User: What is the target?

Expert: It is IraP, an anti-adapter protein from Enterobacterales. The site is mostly helical, with hydrophobic side chains flanked by charged ones.

User: Here is the target sequence: MLKPSVEASTEEKQLYGIKKAVIGLIEFVTTSLEQLGVDKLNEIVDPSLDELEVIIIELDKEASNYDDLNLRQALLLSRILISDIRQKNPEICAEGSRMLRRAQIL

And here is the starting nanobody, numbered sequentially along its chain: QVQLVESGGGLVQAGDSLRLSCAASGRTALIGEMGWFRQAPGKERERVASIERIGGSTDYADSVKGRFTISRDNAKRTLYLQMNTLKPEDTAVYYCAAETLIGETYWGQGTQVTVSS

Predicted starting complex, target first:
């Protein structure tokens, strides 16, 4: 029976950690956008939009070690949303936020 | 991969203030939560204060609320603990800790704070 040896590998634990970090980042960005709007979100000092983009880029580097297309797409969409927030276009940002909330990361 | 170095400890009198610093270096881009812990001789290590990178939420042990303030300087990758109205009970080795957004934990070597009456 192969089933009794089914426990999370070190690789699976690492991937799960990356996914949890991305979910948390998405929740922060989408909630902040909803509560503050594009103008106020551009004014956040810590983390700034620049810092959030750095976090997204580094998480994408970690994610690149795994073949998980939903995770990689969510990271791409998150980076696009950061760019759209900088441009202060609320309708495009609302669409990007909705797409991210529907991402099937886990 | 992340190194944490504490500084600012020393010997002070009750009622004095001290500011601890923790410099982070290495692969710091994914550092999320950072905090200060302390351990007095013969006691378990206890959390003193913590701060989240995303959202900036802080948390304090009851014994230090109103006296200690945690803060971060993101440009310098440095964590601070401002300790006011120090008491002999605050005497301990103070440790900086960091948890990355993906769950890795790193510790500094500690800095001694001694508060005489």
């Amino acid at each position: 029976m192969l089933k009794p040896s089914v426990e999370a590998s070190t690789e699976e634990k690492q991937l799960y950690g990356i996914k949890k970090a991305v979910i948390g980042l998405i929740e922060f960005v989408t909630t902040s956008l909803e509560q503050l709007g594009v103008d106020k979100l551009n004014e956040i000092v810590d983390p700034s939009l620049d810092e959030l983009e750095v976090i997204i880029i580094e998480l994408d580097k970690e994610a690149s070690n795994y073949d998980d297309l939903n995770l990689r797409q969510a990271l791409l969409l998150s980076r696009i949303l950061i760019s759209d927030i900088r441009q202060k276009n609320p309708e495009i940002c609302a669409e990007g936020s909705r797409m991210l909330r529907r991402a099937q990361i886990l | 991969q992340v190194q944490l170095v504490e500084s600012g400890g020393g010997l002070v009198q009750a009622g004095d203030s001290l500011r601890l610093s923790c410099a982070a270096s290495g692969r710091t881009a994914l550092i999320g939560e950072m905090g200060w812990f302390r351990q007095a001789p013969g006691k378990e290590r206890e959390r003193v204060a913590s701060i989240e990178r995303i959202g900036g939420s802080t948390d304090y042990a009851d014994s230090v609320k109103g006296r200690f303030t945690i803060s971060r300087d993101n440009a310098k990758r440095t964590l601070y603990l401002q300790m006011n109205t120090l008491k002999p009970e605050d005497t301990a080795v103070y440790y900086c800790a960091a948890e990355t957004l993906i769950g890795e934990t790193y510790w500094g070597q500690g800095t001694q704070v001694t508060v005489s009456s």

Where do they meet?

Expert: The structures and binding effects here are all predictions and may be mistaken. The nanobody's CDR1 lies by the target's Glu58, Leu59 and Glu62, CDR2 by Phe28, Pro47 and Ile55, and CDR3 by Gly17, Ile18 and Ile55. Framework Asn74 hydrogen-bonds to the target's Asp46 and Glu51.

User: Substitutions are always in the nanobody, and their contacts are on IraP. What about Ala29Lys, Ile54Leu and Ile102Tyr? Ala29 touches Glu58, Ile54 meets Phe28 and Pro47, and Ile102 meets Gly17 and Ile18.

Expert: This mutant scores far below the starting design, which remains the current lead. No reliable pose emerges, so contacts cannot single out a cause.

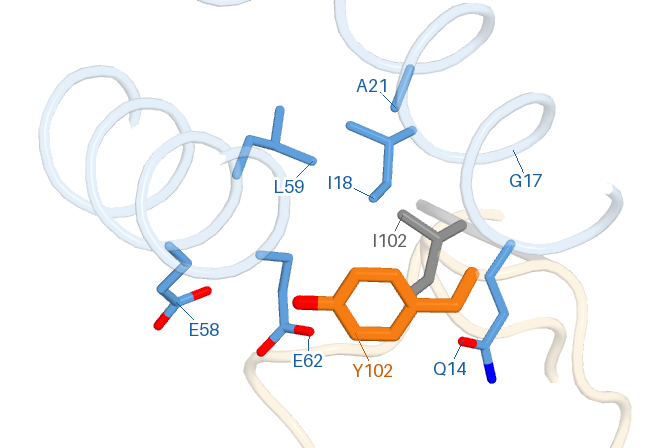
Ile102Tyr near Gly17 and Ile18, with the old side chain gray, the new one orange and target residues blue. In every panel, a dashed line is a polar contact in that particular model; the text counts only contacts that most of the models share.

User: And Arg53Ile with Ile102Leu? Arg53 rests on Ile55, and Ile102 on Gly17 and Ile18.

Expert: The pair scores above the start and becomes the current lead. Ile53 only grazes Pro47, while Leu102 meets Ile18 and Glu62. The nanobody's Leu101 gains Ala21, and its Ala29 loosens from Glu58. Leucine branches farther from the backbone and may fit better, though either substitution could be responsible.

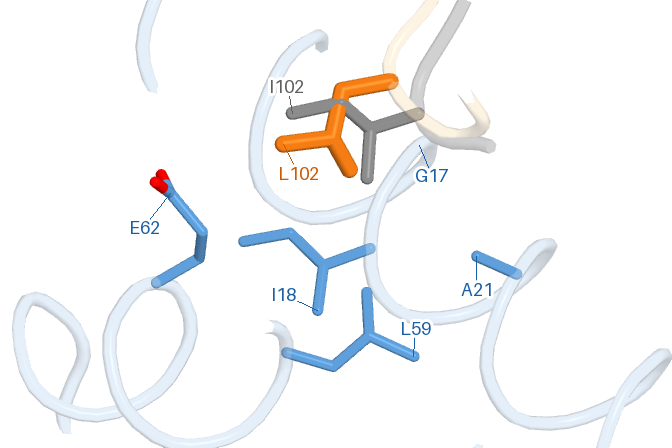
Ile102Leu near Ile18 and Glu62.

User: How about Leu30Asp, Gly55Asn and Leu101Trp? Leu30 covers Ile55, Glu58 and Leu59, the nanobody's Gly55 brushes Phe28, and Leu101 touches Ala21.

Expert: It scores far below the current lead, with no dependable pose. Aspartate would put negative charge beside Glu58 and remove hydrophobic packing, which is one plausible cause.

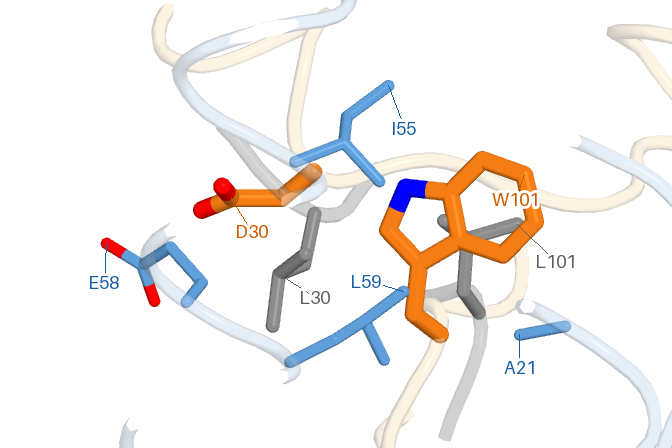
Leu101Trp and Leu30Asp near Ala21, Glu58 and Leu59.

User: What about Ile54Glu and Leu101Tyr? Ile54 lies against Phe28 and Pro47, and Leu101 against Ala21.

Expert: Together they score far below the current lead, and the placement is uncertain. Burying a carboxylate against Phe28 would probably be costly.

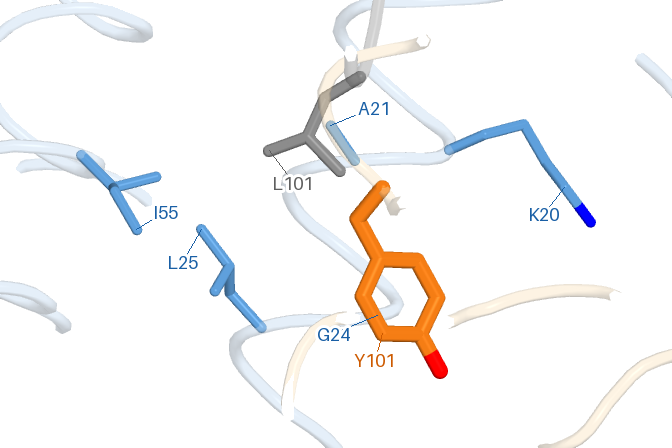
Leu101Tyr near Ala21 and Ile55.

User: Consider Ala29Leu with Leu102Val. Ala29 skims Val54, Ile55 and Glu58, while Leu102 contacts Ile18 and Glu62.

Expert: The mutant scores far below the current lead and has no trustworthy pose. Valine may be too short to span Leu102's partners, or leucine may crowd position 29.

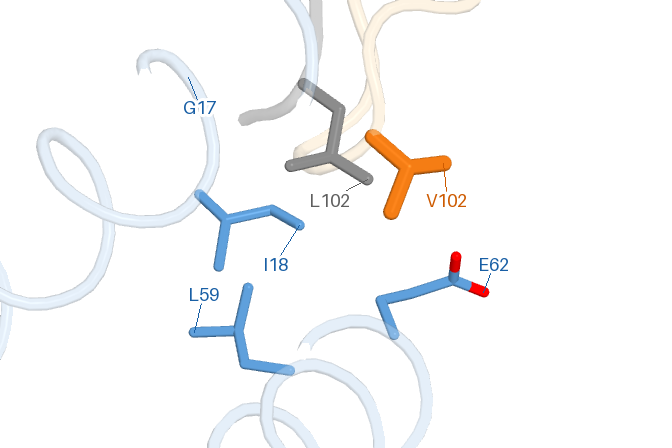
Leu102Val near Ile18 and Glu62.

User: And Leu30Gln with Leu102Ile? Leu30 sits on Ile55, Glu58 and Leu59, and Leu102 on Ile18 and Glu62.

Expert: That scores far below the current lead, without a settled pose. Glutamine's polar amide may suit the hydrophobic patch poorly, and Leu102Ile undoes part of the earlier improvement.

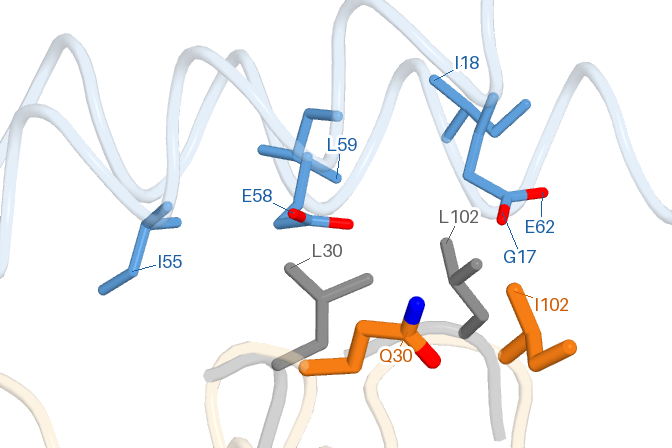
Leu30Gln and Leu102Ile laid onto the earlier design's pose, near Ile18, Leu59 and Glu62.

User: What happens with Leu30Ile and Leu101Ile? Leu30 has those same partners, and Leu101 has Ala21.

Expert: It scores below the current lead. The nanobody shifts, leaving Ile30 only grazing Glu58, although Ile101 meets Ala21 and Leu59, and Ile54 gains Leu25. Since these residues are isomers, the lost packing at 30 suggests that shape matters as well as hydrophobicity.

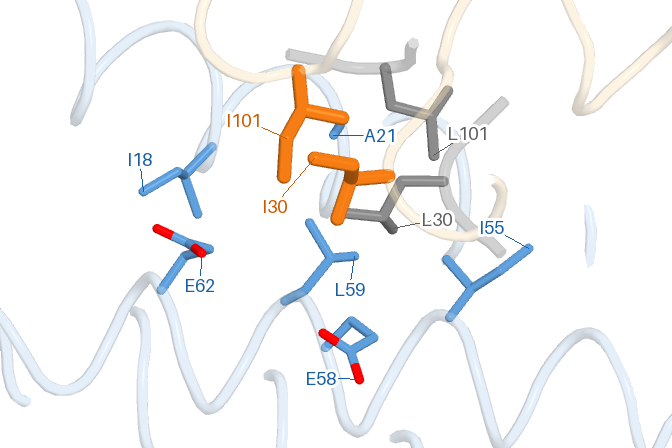
Leu101Ile and Leu30Ile near Ala21, Glu58 and Leu59.

User: How about Ala29Ser and Ile54Met? Ala29 lightly touches Val54, Ile55 and Glu58, and Ile54 rests on Phe28 and Pro47.

Expert: This one scores above the current lead and replaces it. Ser29 keeps alanine's faint contacts, while Met54 adds Leu25 and Ile55 to Phe28 and Pro47. Flexible methionine may fill this hydrophobic patch better, though serine could also contribute.

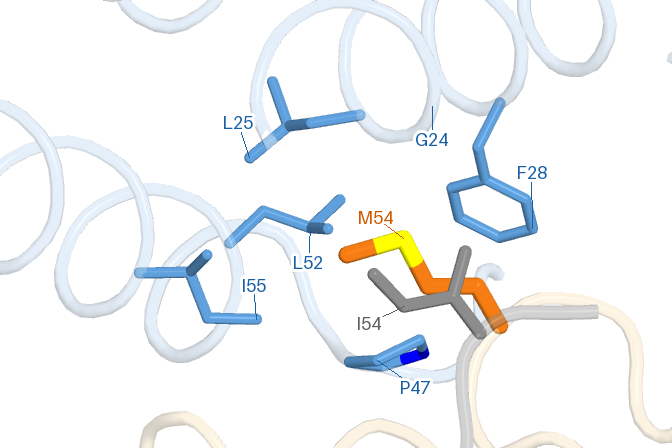
Ile54Met near Leu25, Phe28, Pro47 and Ile55.

User: What about Met54Ile, Leu101Tyr and Gly103Tyr? Met54 contacts Leu25, Phe28, Pro47 and Ile55. Leu101 now only skims Gly17, Ala21 and Ile55, and Gly103 has no consistent partner.

Expert: The combination scores above the current lead and takes its place. Ile54 keeps Leu25 and Phe28, Tyr101 packs against Ala21 and Leu59, and Tyr103 covers Lys13 and Gly17. Leu30 gains Glu62, and Leu102 now touches Gln14 and forms a backbone hydrogen bond to it.

Small alanine and glycine residues leave room for rings against a helix, so the tyrosines may outweigh methionine's lost contacts. Tyr101's success in this company also casts suspicion on Ile54Glu in their earlier pairing.

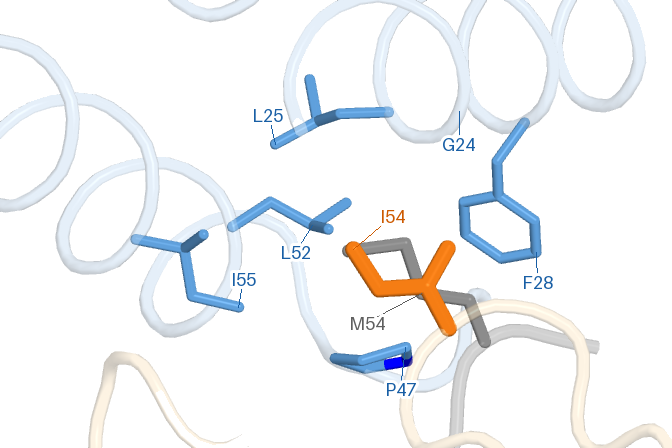
Met54Ile near Leu25 and Phe28.

User: And Leu30Asn with Ile54Phe? Leu30 now touches Glu58, Leu59 and Glu62, and Ile54 touches Leu25 and Phe28.

Expert: The pair scores far below the current lead, with no reliable pose. Asparagine's polarity or phenylalanine's bulk could be responsible.

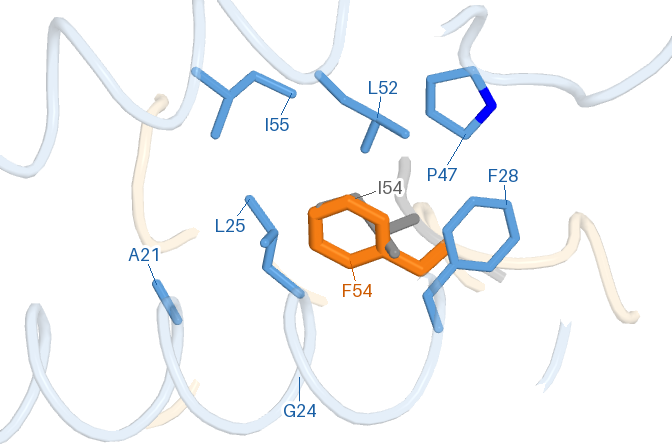
Ile54Phe near Leu25 and Phe28.

User: Take Leu30Ile and Tyr101Gly. Leu30 lies along Glu58, Leu59 and Glu62, and Tyr101 against Ala21 and Leu59.

Expert: This mutant scores far below the current lead and cannot be placed with confidence. Glycine removes the ring and makes the loop more flexible, so both substitutions may weaken packing around Leu59.

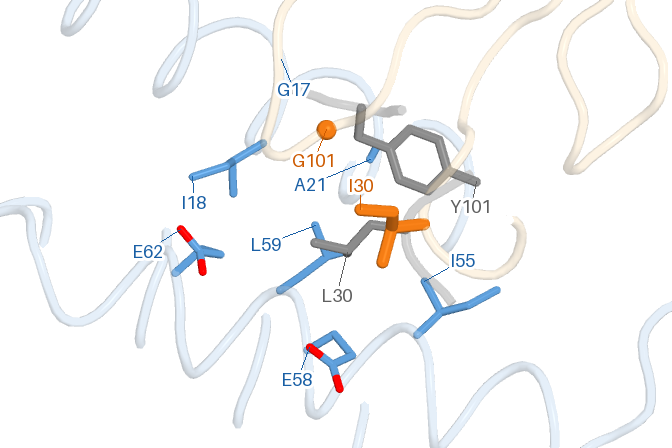
Tyr101Gly and Leu30Ile near Ala21 and Leu59.

User: What about Ser29Arg and Tyr103Arg? Ser29 brushes Val54, Ile55 and Glu58, while Tyr103 rests on Lys13 and Gly17.

Expert: It scores far below the current lead. Arg29 packs against Val54 and Glu58, forming a salt bridge with the latter, and Ile54 gains Ile55. But Arg103 only skims Lys13, Tyr16 and Gly17, and Leu102's hydrogen bond to Gln14 disappears. Losing the ring and placing positive charge near Lys13 probably cost more than an exposed salt bridge returns.

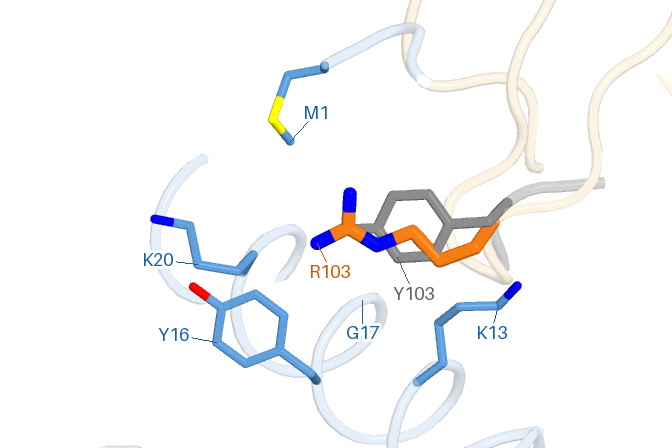
Tyr103Arg near Lys13, Tyr16 and Gly17.

User: How do Leu30Trp, Leu102Ile and Tyr103Phe fare? Leu30 meets Glu58, Leu59 and Glu62, Leu102 meets Gln14, Ile18 and Glu62, and Tyr103 meets Lys13 and Gly17.

Expert: They score far below the current lead, and no pose is dependable. With both leucines altered, this says little about whether Tyr103 needs its hydroxyl.

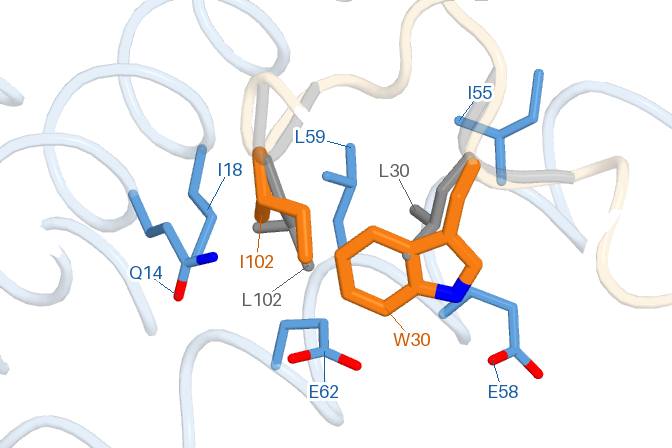
Leu30Trp and Leu102Ile laid onto the earlier design's pose, near Ile18, Leu59 and Glu62.

User: And Ser29His with Tyr101Trp? Ser29 grazes Val54, Ile55 and Glu58, and Tyr101 contacts Ala21 and Leu59.

Expert: The mutant scores about level with the current lead, which stays. His29 packs against Val54, and Trp101 keeps Ala21 while trading Leu59 for Ile55. Position 101 appears to accept either ring, unless the substitutions offset each other.

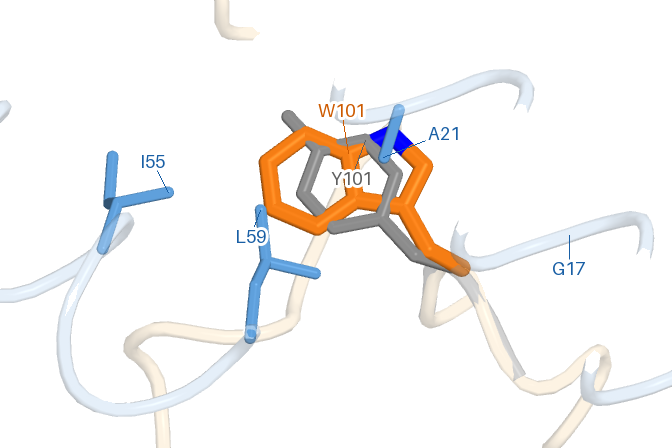
Tyr101Trp near Ala21, Ile55 and Leu59.

User: What about Leu30Phe and Leu102Met? Leu30 covers Glu58, Leu59 and Glu62, and Leu102 covers Gln14, Ile18 and Glu62.

Expert: That pair scores far below the current lead. Phe30 keeps the glutamates but loses Leu59, as does Tyr101, and Met102 retains only Ile18. The replacements are hydrophobic, but their shapes seem to fit less closely.

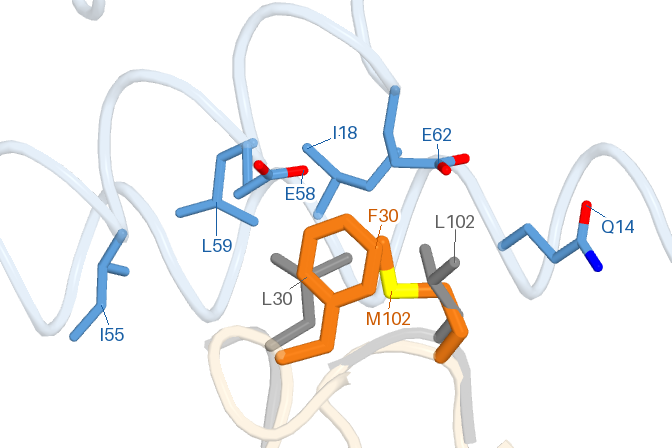
Leu30Phe and Leu102Met near Ile18, Glu58 and Glu62.

User: Consider Leu30Val with Ile54Phe. Leu30 touches Glu58, Leu59 and Glu62, and Ile54 touches Leu25 and Phe28.

Expert: It scores far below the current lead. Phe54 spreads across Gly24, Leu25, Phe28, Pro47, Leu52 and Ile55, but the nanobody shifts and Val30 moves to Ile18. Asn74 loses its hydrogen bond to Asp46, and Leu102 loses Gln14 entirely. Richer packing in one place apparently fails to repay disruption elsewhere.

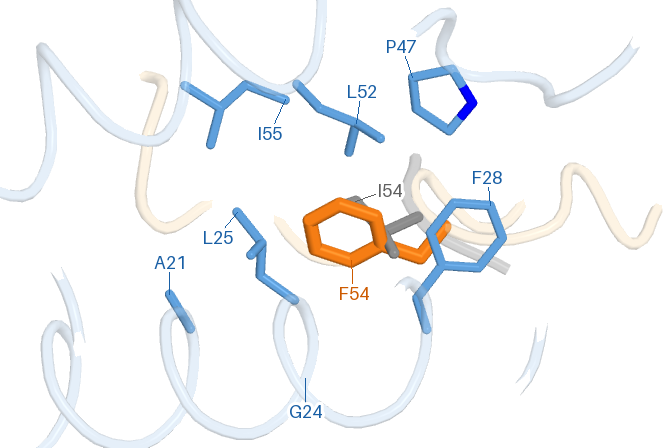
Ile54Phe near Leu25, Phe28, Leu52 and Ile55.

User: And Leu30Asn with Tyr103His? Leu30 rests on Glu58, Leu59 and Glu62, and Tyr103 on Lys13 and Gly17.

Expert: The mutant scores far below the current lead, with no reliable placement. Both replacements are smaller and more polar, so either could weaken packing.

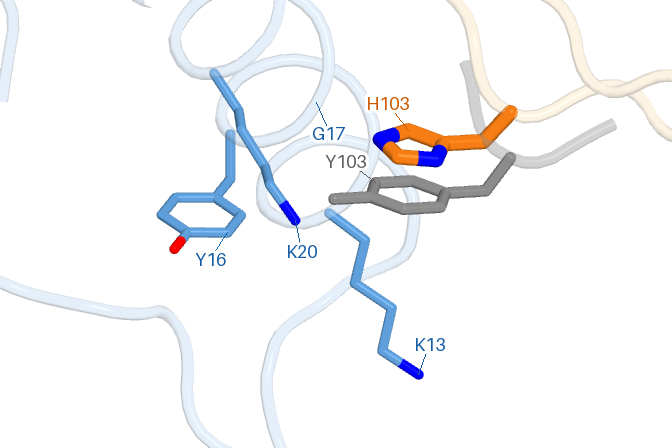
Tyr103His near Lys13 and Gly17.

User: Which design is best overall?

Expert: The current lead, carrying Ala29Ser, Arg53Ile, Leu101Tyr, Ile102Leu and Gly103Tyr. It scores far above the start, and its interface is predicted with confidence.

Its sequence is: QVQLVESGGGLVQAGDSLRLSCAASGRTSLIGEMGWFRQAPGKERERVASIEIIGGSTDYADSVKGRFTISRDNAKRTLYLQMNTLKPEDTAVYYCAAETYLYETYWGQGTQVTVSS

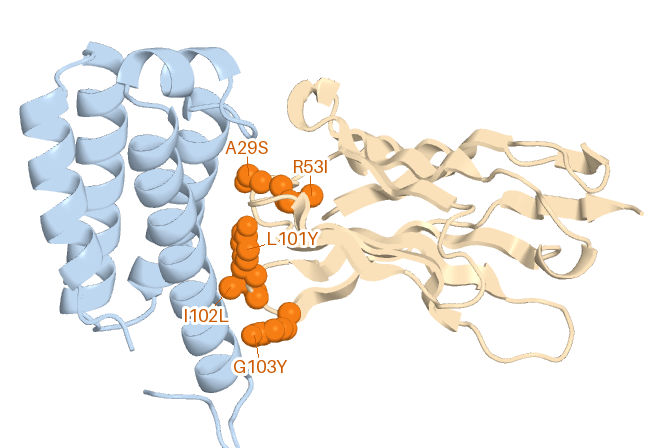
The whole final complex, with the target pale blue, the nanobody pale orange and side chains that differ from the start as orange spheres.

User: What does this target want from a binder?

Expert: The predictions favor closely fitted hydrophobic side chains: Leu30 against the target's Glu58, Leu59 and Glu62, and Leu102 against Ile18 and Glu62, with its backbone bonded to Gln14. They favor isoleucine or methionine at 54 by Leu25 and Phe28, tyrosine or perhaps tryptophan at 101 over Ala21, and tyrosine at 103 over Lys13 and Gly17. The nanobody's Arg27 adds a salt bridge to Glu58, and its Asn74 a hydrogen bond to Asp46.

They disfavor replacing Leu30 or Leu102, even with similar residues, putting glutamate or phenylalanine at 54, and removing the rings at 101 or 103. Because the substitutions always come in groups, each of these preferences is an inference.